Substitutions in a nanobody directed at CheY

The starting design is a 117-residue nanobody that sits against the bacterial chemotaxis response regulator CheY, using a framework face together with its CDR2 and CDR3 loops. All structures and effects on binding described here are computed, not measured.

Target sequence: MAKIMIIDDSLVARMSLKACIPKDAGHEIKEGNDGSVAIELYPTFQPDVTFMDLTMPGVDGMAALAEIRKLDPTARVIILTADIQTRTIERVMELGAFGLLKKPPVKDAVQAELNKALATEKQ

Starting nanobody: QVQLQESGGGLVQAGGSLRLSCAASGSISSLNSLGWYRQAPGKQRELVAVIEGGGLRYADSVKGRFTISRDNAKNTVYLQMDSLRPEDTAVYYCNAIKMGPSIFFYWGQGTQVTVSS

Structure prediction before any mutation:
Amino acid sequence: MAKIMIIDDSLVARMSLKACIPKDAGHEIKEGNDGSVAIELYPTFQPDVTFMDLTMPGVDGMAALAEIRKLDPTARVIILTADIQTRTIERVMELGAFGLLKKPPVKDAVQAELNKALATEKQ
Amino acid sequence: QVQLQESGGGLVQAGGSLRLSCAASGSISSLNSLGWYRQAPGKQRELVAVIEGGGLRYADSVKGRFTISRDNAKNTVYLQMDSLRPEDTAVYYCNAIKMGPSIFFYWGQGTQVTVSS
């Protein structure tokens, strides 16, 4: 049982990602539609794992990742992106992302990253 | 699936040299990217050097002083660090990326490099 935050400006994308998360595990899920919602929700919801889209209007996923990592240096943010260029991946890793998933995400990959994030001790 | 283990860190005087090694538990020839990152206390983690496809890239702060290399037969990545400066003091992390249907990051546990003046 964990608290999971899902941030993407597309309702369809959020629905697709939720469908990859085991329903019978009793996870509490909160959603947001942009990076500013993610930053506002983070301290009150205190998610164990955050799934974050990179490309959003307003506060994008990179900016939100950076702010969340400032708020909580142990935050576990899994980035979702269609942009798999190495420079993008390197920047995400420099900002301290826990992991990265290629859009559209597949169920097995989502579950593997989620399980890894929940099993690894925070530092 | 790939586990990475760094070695070769330590204390060295400014102007000195160190060679970091990163041993992989599996073949490194199939990995899309092999690299080194570093993180100093209170700083954000930063890319130091990377091998990607047929090319090498270095952070501007280390160009001409650091050399990344690999030995596919030994499944090992190296970072030769010359002309070390106190600002190079950090924990150095080996990193690898495998791209496929999923994108896998592999990280070592890090090795401390301390450069004294």
């Amino acid at each position: 049982m964990a608290k999971i935050m899902i941030i993407d400006d597309s309702l369809v994308a959020r629905m697709s990602l939720k469908a990859c998360i085991p329903k019978d595990a009793g996870h509490e899920i909160k959603e947001g539609n942009d990076g500013s919602v993610a930053i506002e929700l983070y301290p009150t919801f205190q998610p164990d794992v955050t799934f974050m889209d990179l490309t959003m209007p307003g506060v994008d996923g990179m900016a939100a990742l950076a702010e969340i990592r400032k708020l909580d240096p142990t935050a576990r943010v899994i980035i979702l992106t269609a942009d798999i260029q190495t420079r993008t991946i390197e920047r995400v890793m420099e900002l301290g992302a826990f992991g990265l998933l290629k859009k559209p995400p597949v169920k097995d990959a989502v579950q593997a990253e989620l399980n890894k994030a929940l099993a690894t001790e925070k530092q | 699936q790939v586990q990475l283990q760094e070695s070769g860190g330590g204390l060295v005087q400014a102007g000195g040299s160190l060679r970091l090694s990163c041993a992989a538990s599996g073949s490194i020839s199939s990995l899309n990217s092999l690299g080194w990152y570093r993180q100093a206390p209170g700083k954000q983690r930063e890319l130091v050097a990377v091998i990607e496809g047929g090319g090498l890239r270095y952070a501007d702060s280390v160009k001409g002083r650091f050399t990344i290399s690999r030995d596919n037969a030994k499944n090992t990545v190296y970072l030769q660090m010359d002309s070390l400066r106190p600002e190079d003091t950090a924990v150095y992390y080996c990193n690898a990326i495998k791209m496929g249907p999923s994108i896998f990051f592999y990280w070592g546990q890090g090795t401390q490099v301390t450069v004294s003046s």

Residues are numbered sequentially along each chain, without an antibody numbering scheme. The nanobody's framework residues Tyr37, Gln44, Arg45, Leu47 and Trp107 lie along the target helix bearing Glu90, Met93, Glu94 and Leu95. In CDR2, Glu52 hydrogen bonds to the target's Thr86, and Arg57 forms a salt bridge with its Glu90. CDR3 covers a nonpolar patch made of target residues Ile84, Ile89, Met93, Gly99 and Leu100. Each mutant is built on the best design so far, called the template, and is compared with it.

The CDR3 substitution P101E is expected to leave affinity about the same. The proline only grazes the target's Lys102, whereas the glutamate rests against its Val106. This new contact brings no evident gain, and the template keeps its proline.

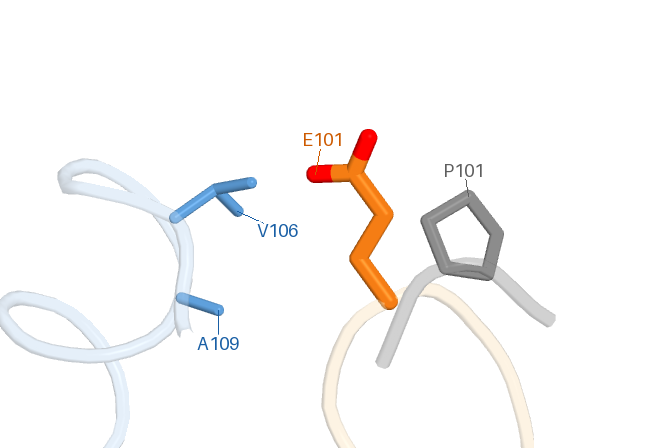
P101E, with the old side chain in gray, the new one in orange, and target residues Val106 and Ala109 in blue. Dashes in these pictures mark polar contacts in a single prediction; the text counts only contacts that most of the models share.

I103K, also in CDR3, is expected to reduce affinity sharply. The isoleucine packs against the target's Ile84 and Leu100, and with lysine there the complex can no longer be modelled with confidence. A likely reason is the cost of taking a charged group out of water and placing it among hydrocarbon side chains.

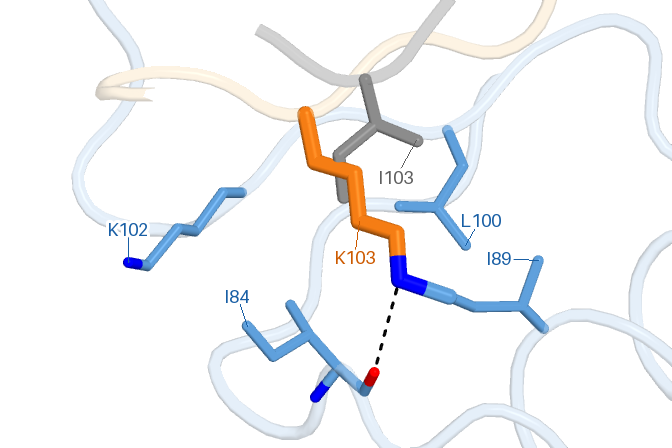
I103K and target residues Ile84, Ile89, Leu100 and Lys102.

In CDR2, R57D comes out far behind in the prediction. Arg57 pairs with the target's Glu90, although it also lies near the like charge of target Arg87. The mutant has no reliable binding position, plausibly because aspartate both removes the salt bridge and turns a negative charge toward Glu90.

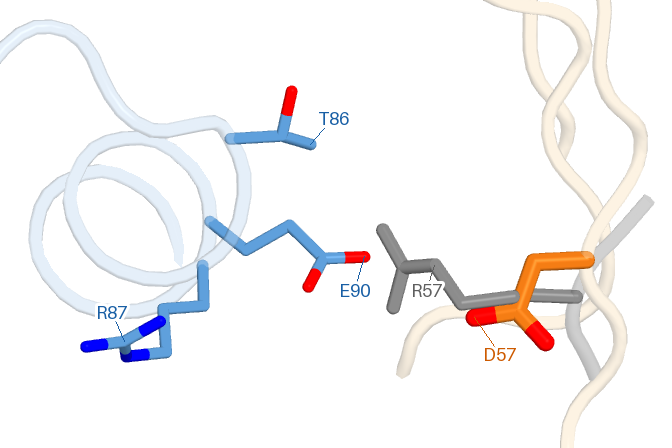
R57D and target residues Thr86, Arg87 and Glu90.

M99R is expected to enhance affinity. In the template, this CDR3 methionine lies against the target's Ile84 and Ile89. Arginine instead hydrogen bonds to Thr86 and to the backbone of Ile84, which suggests that this edge of the nonpolar patch suits a long side chain with a polar tip. The mutant becomes the template.

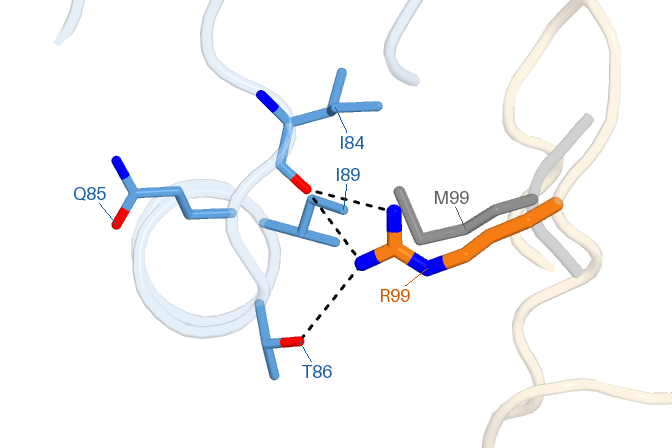
M99R and target residues Ile84, Gln85, Thr86 and Ile89.

The CDR2 substitution E52N is expected to hurt badly. Glu52 touches and hydrogen bonds to the target's Thr86, but sits close to the negative Glu90, so a neutral replacement might seem attractive. Yet the mutant yields no trustworthy model of the complex. The shorter asparagine may fail to reach Thr86, though the contacts do not establish the cause.

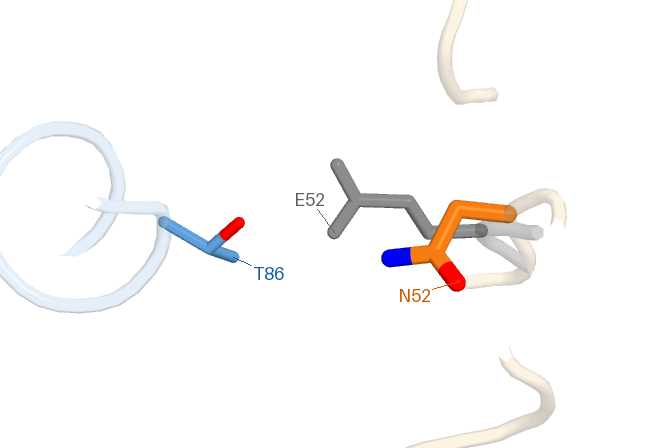
E52N and target residue Thr86.

S102A, in CDR3, comes out ahead in the prediction and is carried forward. Serine scarcely meets the target's Leu101 and Ala109, while alanine settles against Ala109 and Glu113 on a second target helix. The nanobody's Ile103 gains a backbone-to-backbone hydrogen bond with target Leu100, its Phe104 reaches target Ala112, and its Gln44 bonds to the backbone of target Glu94. Arg99 loses its hydrogen bonds in this model. Removing the hydroxyl probably lets the loop seat more closely.

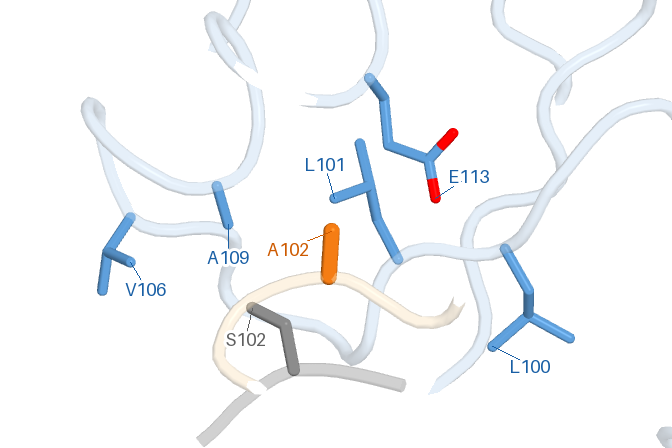
S102A and target residues Leu100, Leu101, Val106, Ala109 and Glu113.

With F105I, affinity is expected to fall steeply. This CDR3 phenylalanine fills a site lined by the target's Ile89, Val92, Met93, Ala97, Phe98, Gly99 and Leu100, and its backbone hydrogen bonds to Lys116. Isoleucine retains only the contact with Met93. It is just as nonpolar, so its shorter, branched shape is the probable fault.

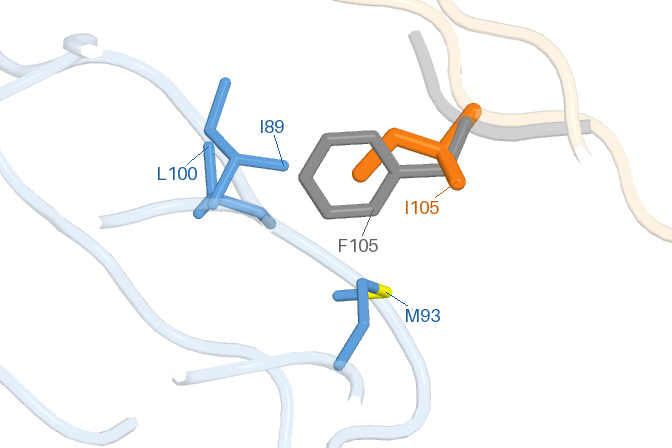
F105I, with the old binder laid onto the new pose, and target residues Ile89, Met93 and Leu100.

At the same position, F105M is expected to hurt. Methionine reaches the target's Met93 and Gly99 and preserves the backbone bond to Lys116, but leaves the rest of the site untouched. A flexible chain seems to be only a partial substitute for a broad, flat ring.

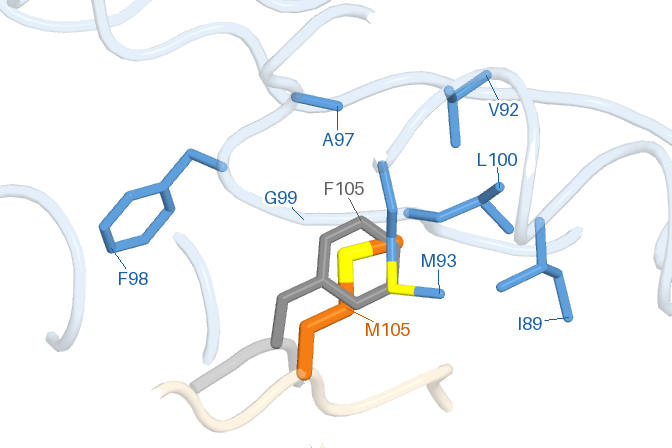
F105M and target residues Ile89, Val92, Met93, Ala97, Phe98, Gly99 and Leu100.

A102V falls behind the template in the prediction. Valine keeps alanine's contact with the target's Ala109 but not with Glu113, and the neighboring Phe104 loses touch with target Ala112 and Glu113. Although Arg99 recovers its hydrogen bonds, the extra methyl groups appear to hold the loop away from the helix.

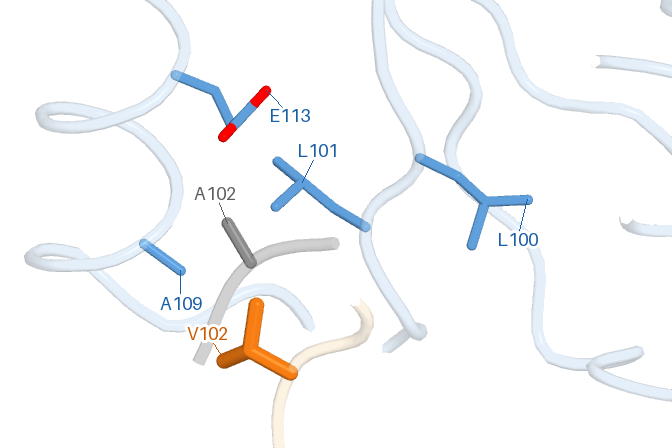
A102V and target residues Leu100, Leu101, Ala109 and Glu113.

A102Y is expected to reduce affinity. Tyrosine touches the target's Val106 and Ala109, giving up Glu113, while the backbone bond between nanobody Ile103 and target Leu100 disappears. Together with the serine and valine results, this suggests that position 102 needs a side chain that is both small and nonpolar. Alanine stays.

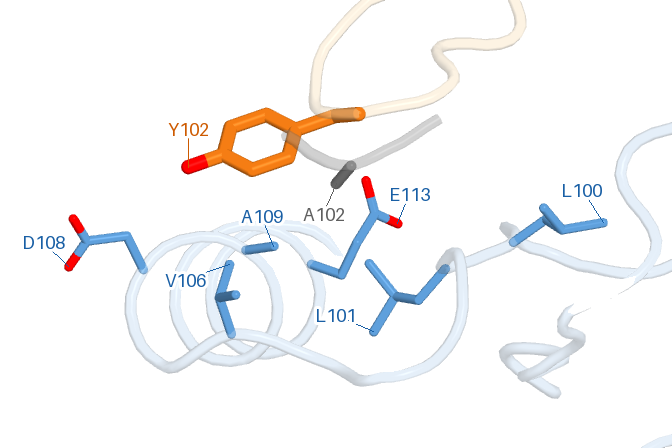
A102Y and target residues Leu100, Leu101, Val106, Asp108, Ala109 and Glu113.

P101E, now made on a template carrying M99R and S102A, is expected to help. Proline here just brushes the target's Leu101 and Ala109. Glutamate again packs against Val106, and this time also makes a backbone-to-backbone hydrogen bond with target Lys102. Unlike proline, it has a backbone NH and more freedom to turn, which the altered loop may now be able to use. A substitution that is neutral in one setting can thus matter in another, and this mutant becomes the template.

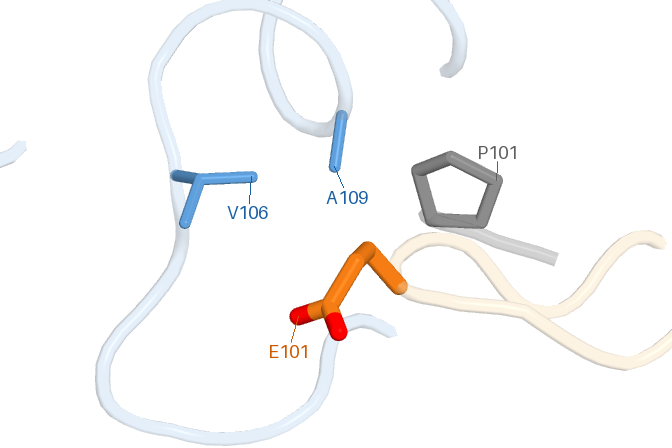
P101E and target residues Val106 and Ala109.

F104L comes out roughly level in the prediction. The CDR3 phenylalanine lies across the target's Ala112, Glu113 and Lys116, whereas leucine only skims Glu113. Hydrogen bonds gained by the nanobody's Arg45 and Glu52 may offset the loss, or the ring's packing may simply contribute little. The template is unchanged.

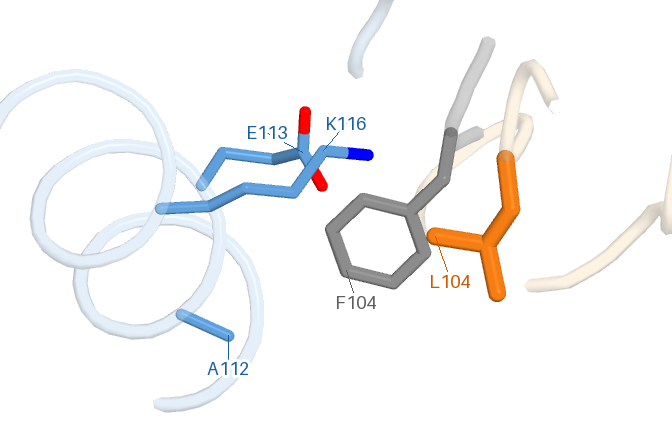
F104L and target residues Ala112, Glu113 and Lys116.

I97V, near the base of CDR3, is expected to enhance affinity and is adopted into the template. Both isoleucine and valine pack against the target's Met93. Valine is smaller by one carbon and might fit more easily, but the contacts do not explain the gain.

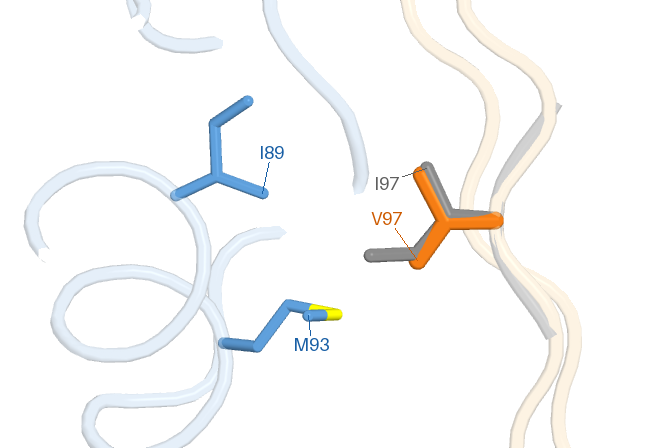
I97V and target residues Ile89 and Met93.

A large loss of affinity is expected from Y106S. The CDR3 tyrosine rests on the target's Lys116, while serine makes no lasting contact. Farther along the loop, Glu101 and Ala102 also lose their hold on the target's Lys102, Val106 and Ala109. The ring may therefore support the shape of CDR3 as well as covering the lysine.

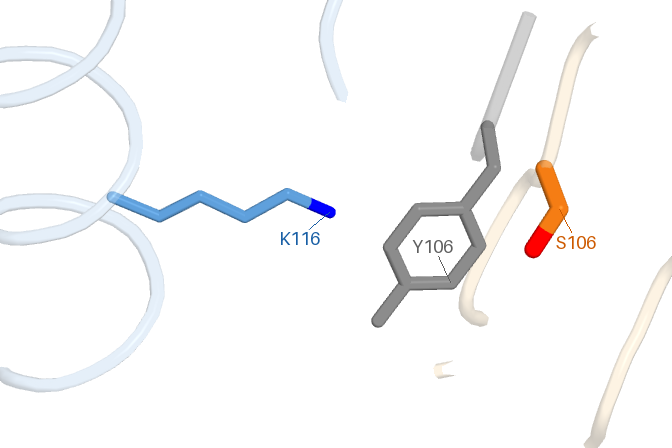
Y106S and target residue Lys116.

F105N comes out far behind in the prediction. The phenylalanine's packing around the target's Ile89, Val92 and Met93 gives way to a complex with no dependable arrangement. Asparagine is small and polar, so it presumably neither fills the site nor suits its nonpolar lining. With isoleucine and methionine also behind, the site appears to need both the shape and the hydrophobicity of the ring.

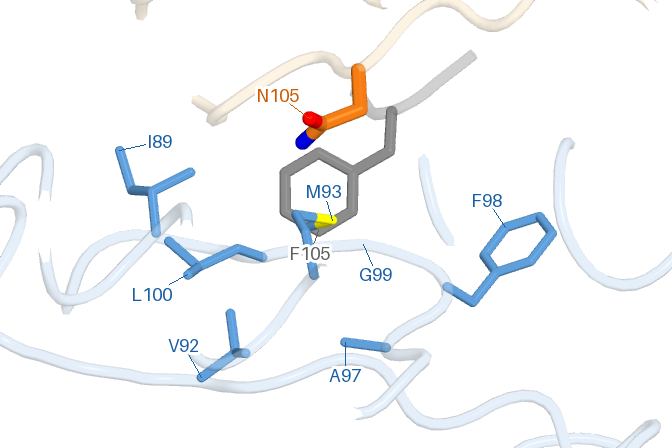
F105N and target residues Ile89, Val92, Met93, Ala97, Phe98, Gly99 and Leu100.

R57M is expected to hurt severely. Methionine has much of arginine's length but no charge, and the salt bridge with the target's Glu90 dwindles to a glancing contact. The nanobody's Glu101 also loses its backbone bond to target Lys102. Since a neutral residue and an acidic one both fare poorly, the positive charge itself is probably what counts.

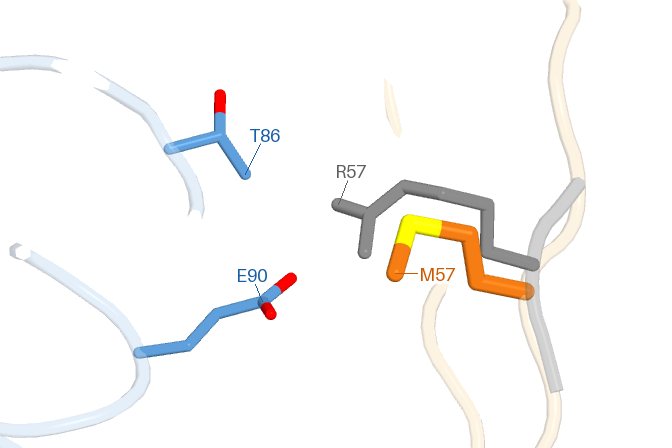
R57M and target residues Thr86 and Glu90.

R99A is expected to reduce affinity. In the current template, arginine hydrogen bonds to the target's Thr86 and the backbone of Ile84, and alanine makes no steady contact in its place. Nanobody Ile103 also parts from Ile84, and Glu101 loses its backbone bond. Arginine thus leads both alanine and methionine, consistent with its hydrogen bonds being useful.

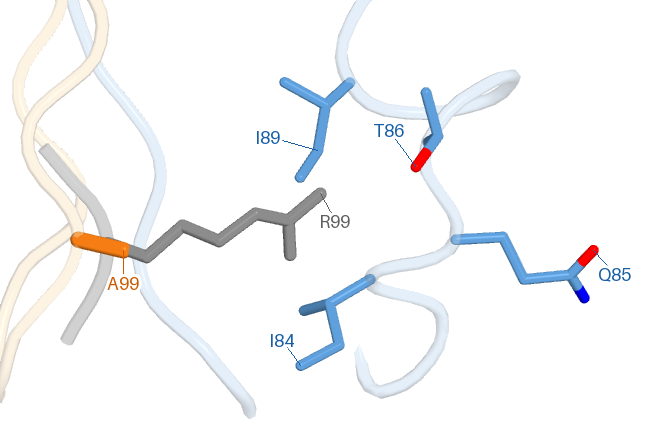
R99A and target residues Ile84, Gln85, Thr86 and Ile89.

F104W comes out behind in the prediction. Tryptophan touches the same target residues as phenylalanine, Ala112, Glu113 and Lys116, but the nanobody's Glu101, Ala102 and Tyr106 each lose a contact. Given that leucine is tolerated, the larger ring probably disturbs its neighbors in the loop.

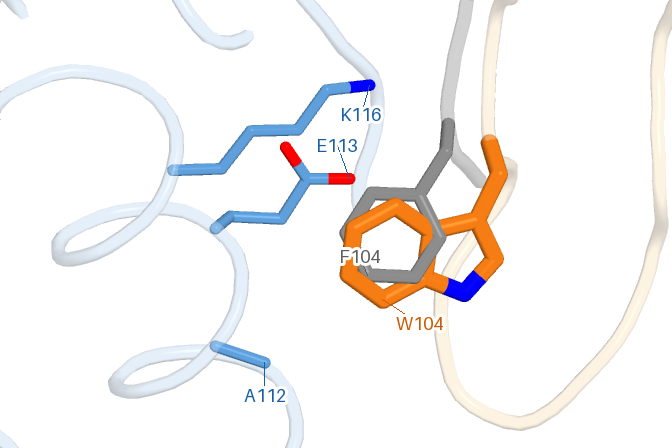
F104W and target residues Ala112, Glu113 and Lys116.

The best design overall is I97V+M99R+P101E+S102A. It comes out far ahead of the starting nanobody in the prediction, and its interface is modelled with confidence.

Final nanobody: QVQLQESGGGLVQAGGSLRLSCAASGSISSLNSLGWYRQAPGKQRELVAVIEGGGLRYADSVKGRFTISRDNAKNTVYLQMDSLRPEDTAVYYCNAVKRGEAIFFYWGQGTQVTVSS

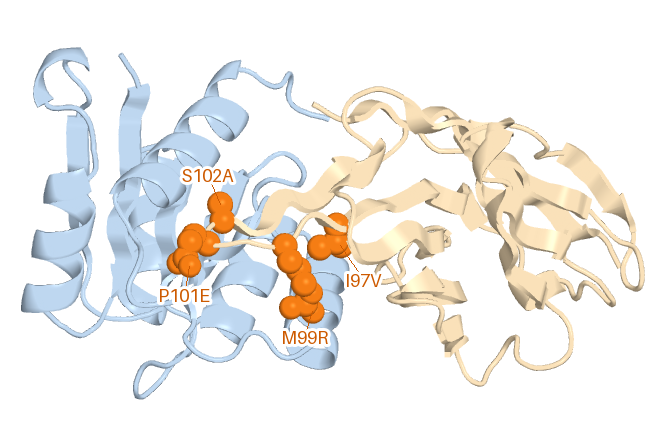
The final complex, with the target in pale blue, the nanobody in pale orange, and side chains that differ from the start as orange spheres.

Against this face of CheY, the predictions favor a nonpolar core with well-placed polar partners at its edge. The nanobody's Phe105 fills the site around target Ile89, Val92 and Met93, Ile103 covers target Ile84 and Leu100, and Tyr106 lies on target Lys116. Arg57 supplies a positive charge for target Glu90, Arg99 offers hydrogen bonds to target Ile84 and Thr86, and glutamate is preferred to asparagine at position 52. The loop does best with valine at 97, alanine at 102 and, in that loop's improved setting, glutamate at 101, while 104 accepts phenylalanine or leucine. The predictions argue against placing a charge at 103, giving up the rings at 105 or 106, removing the positive charge at 57, and adding bulk at 102 or 104.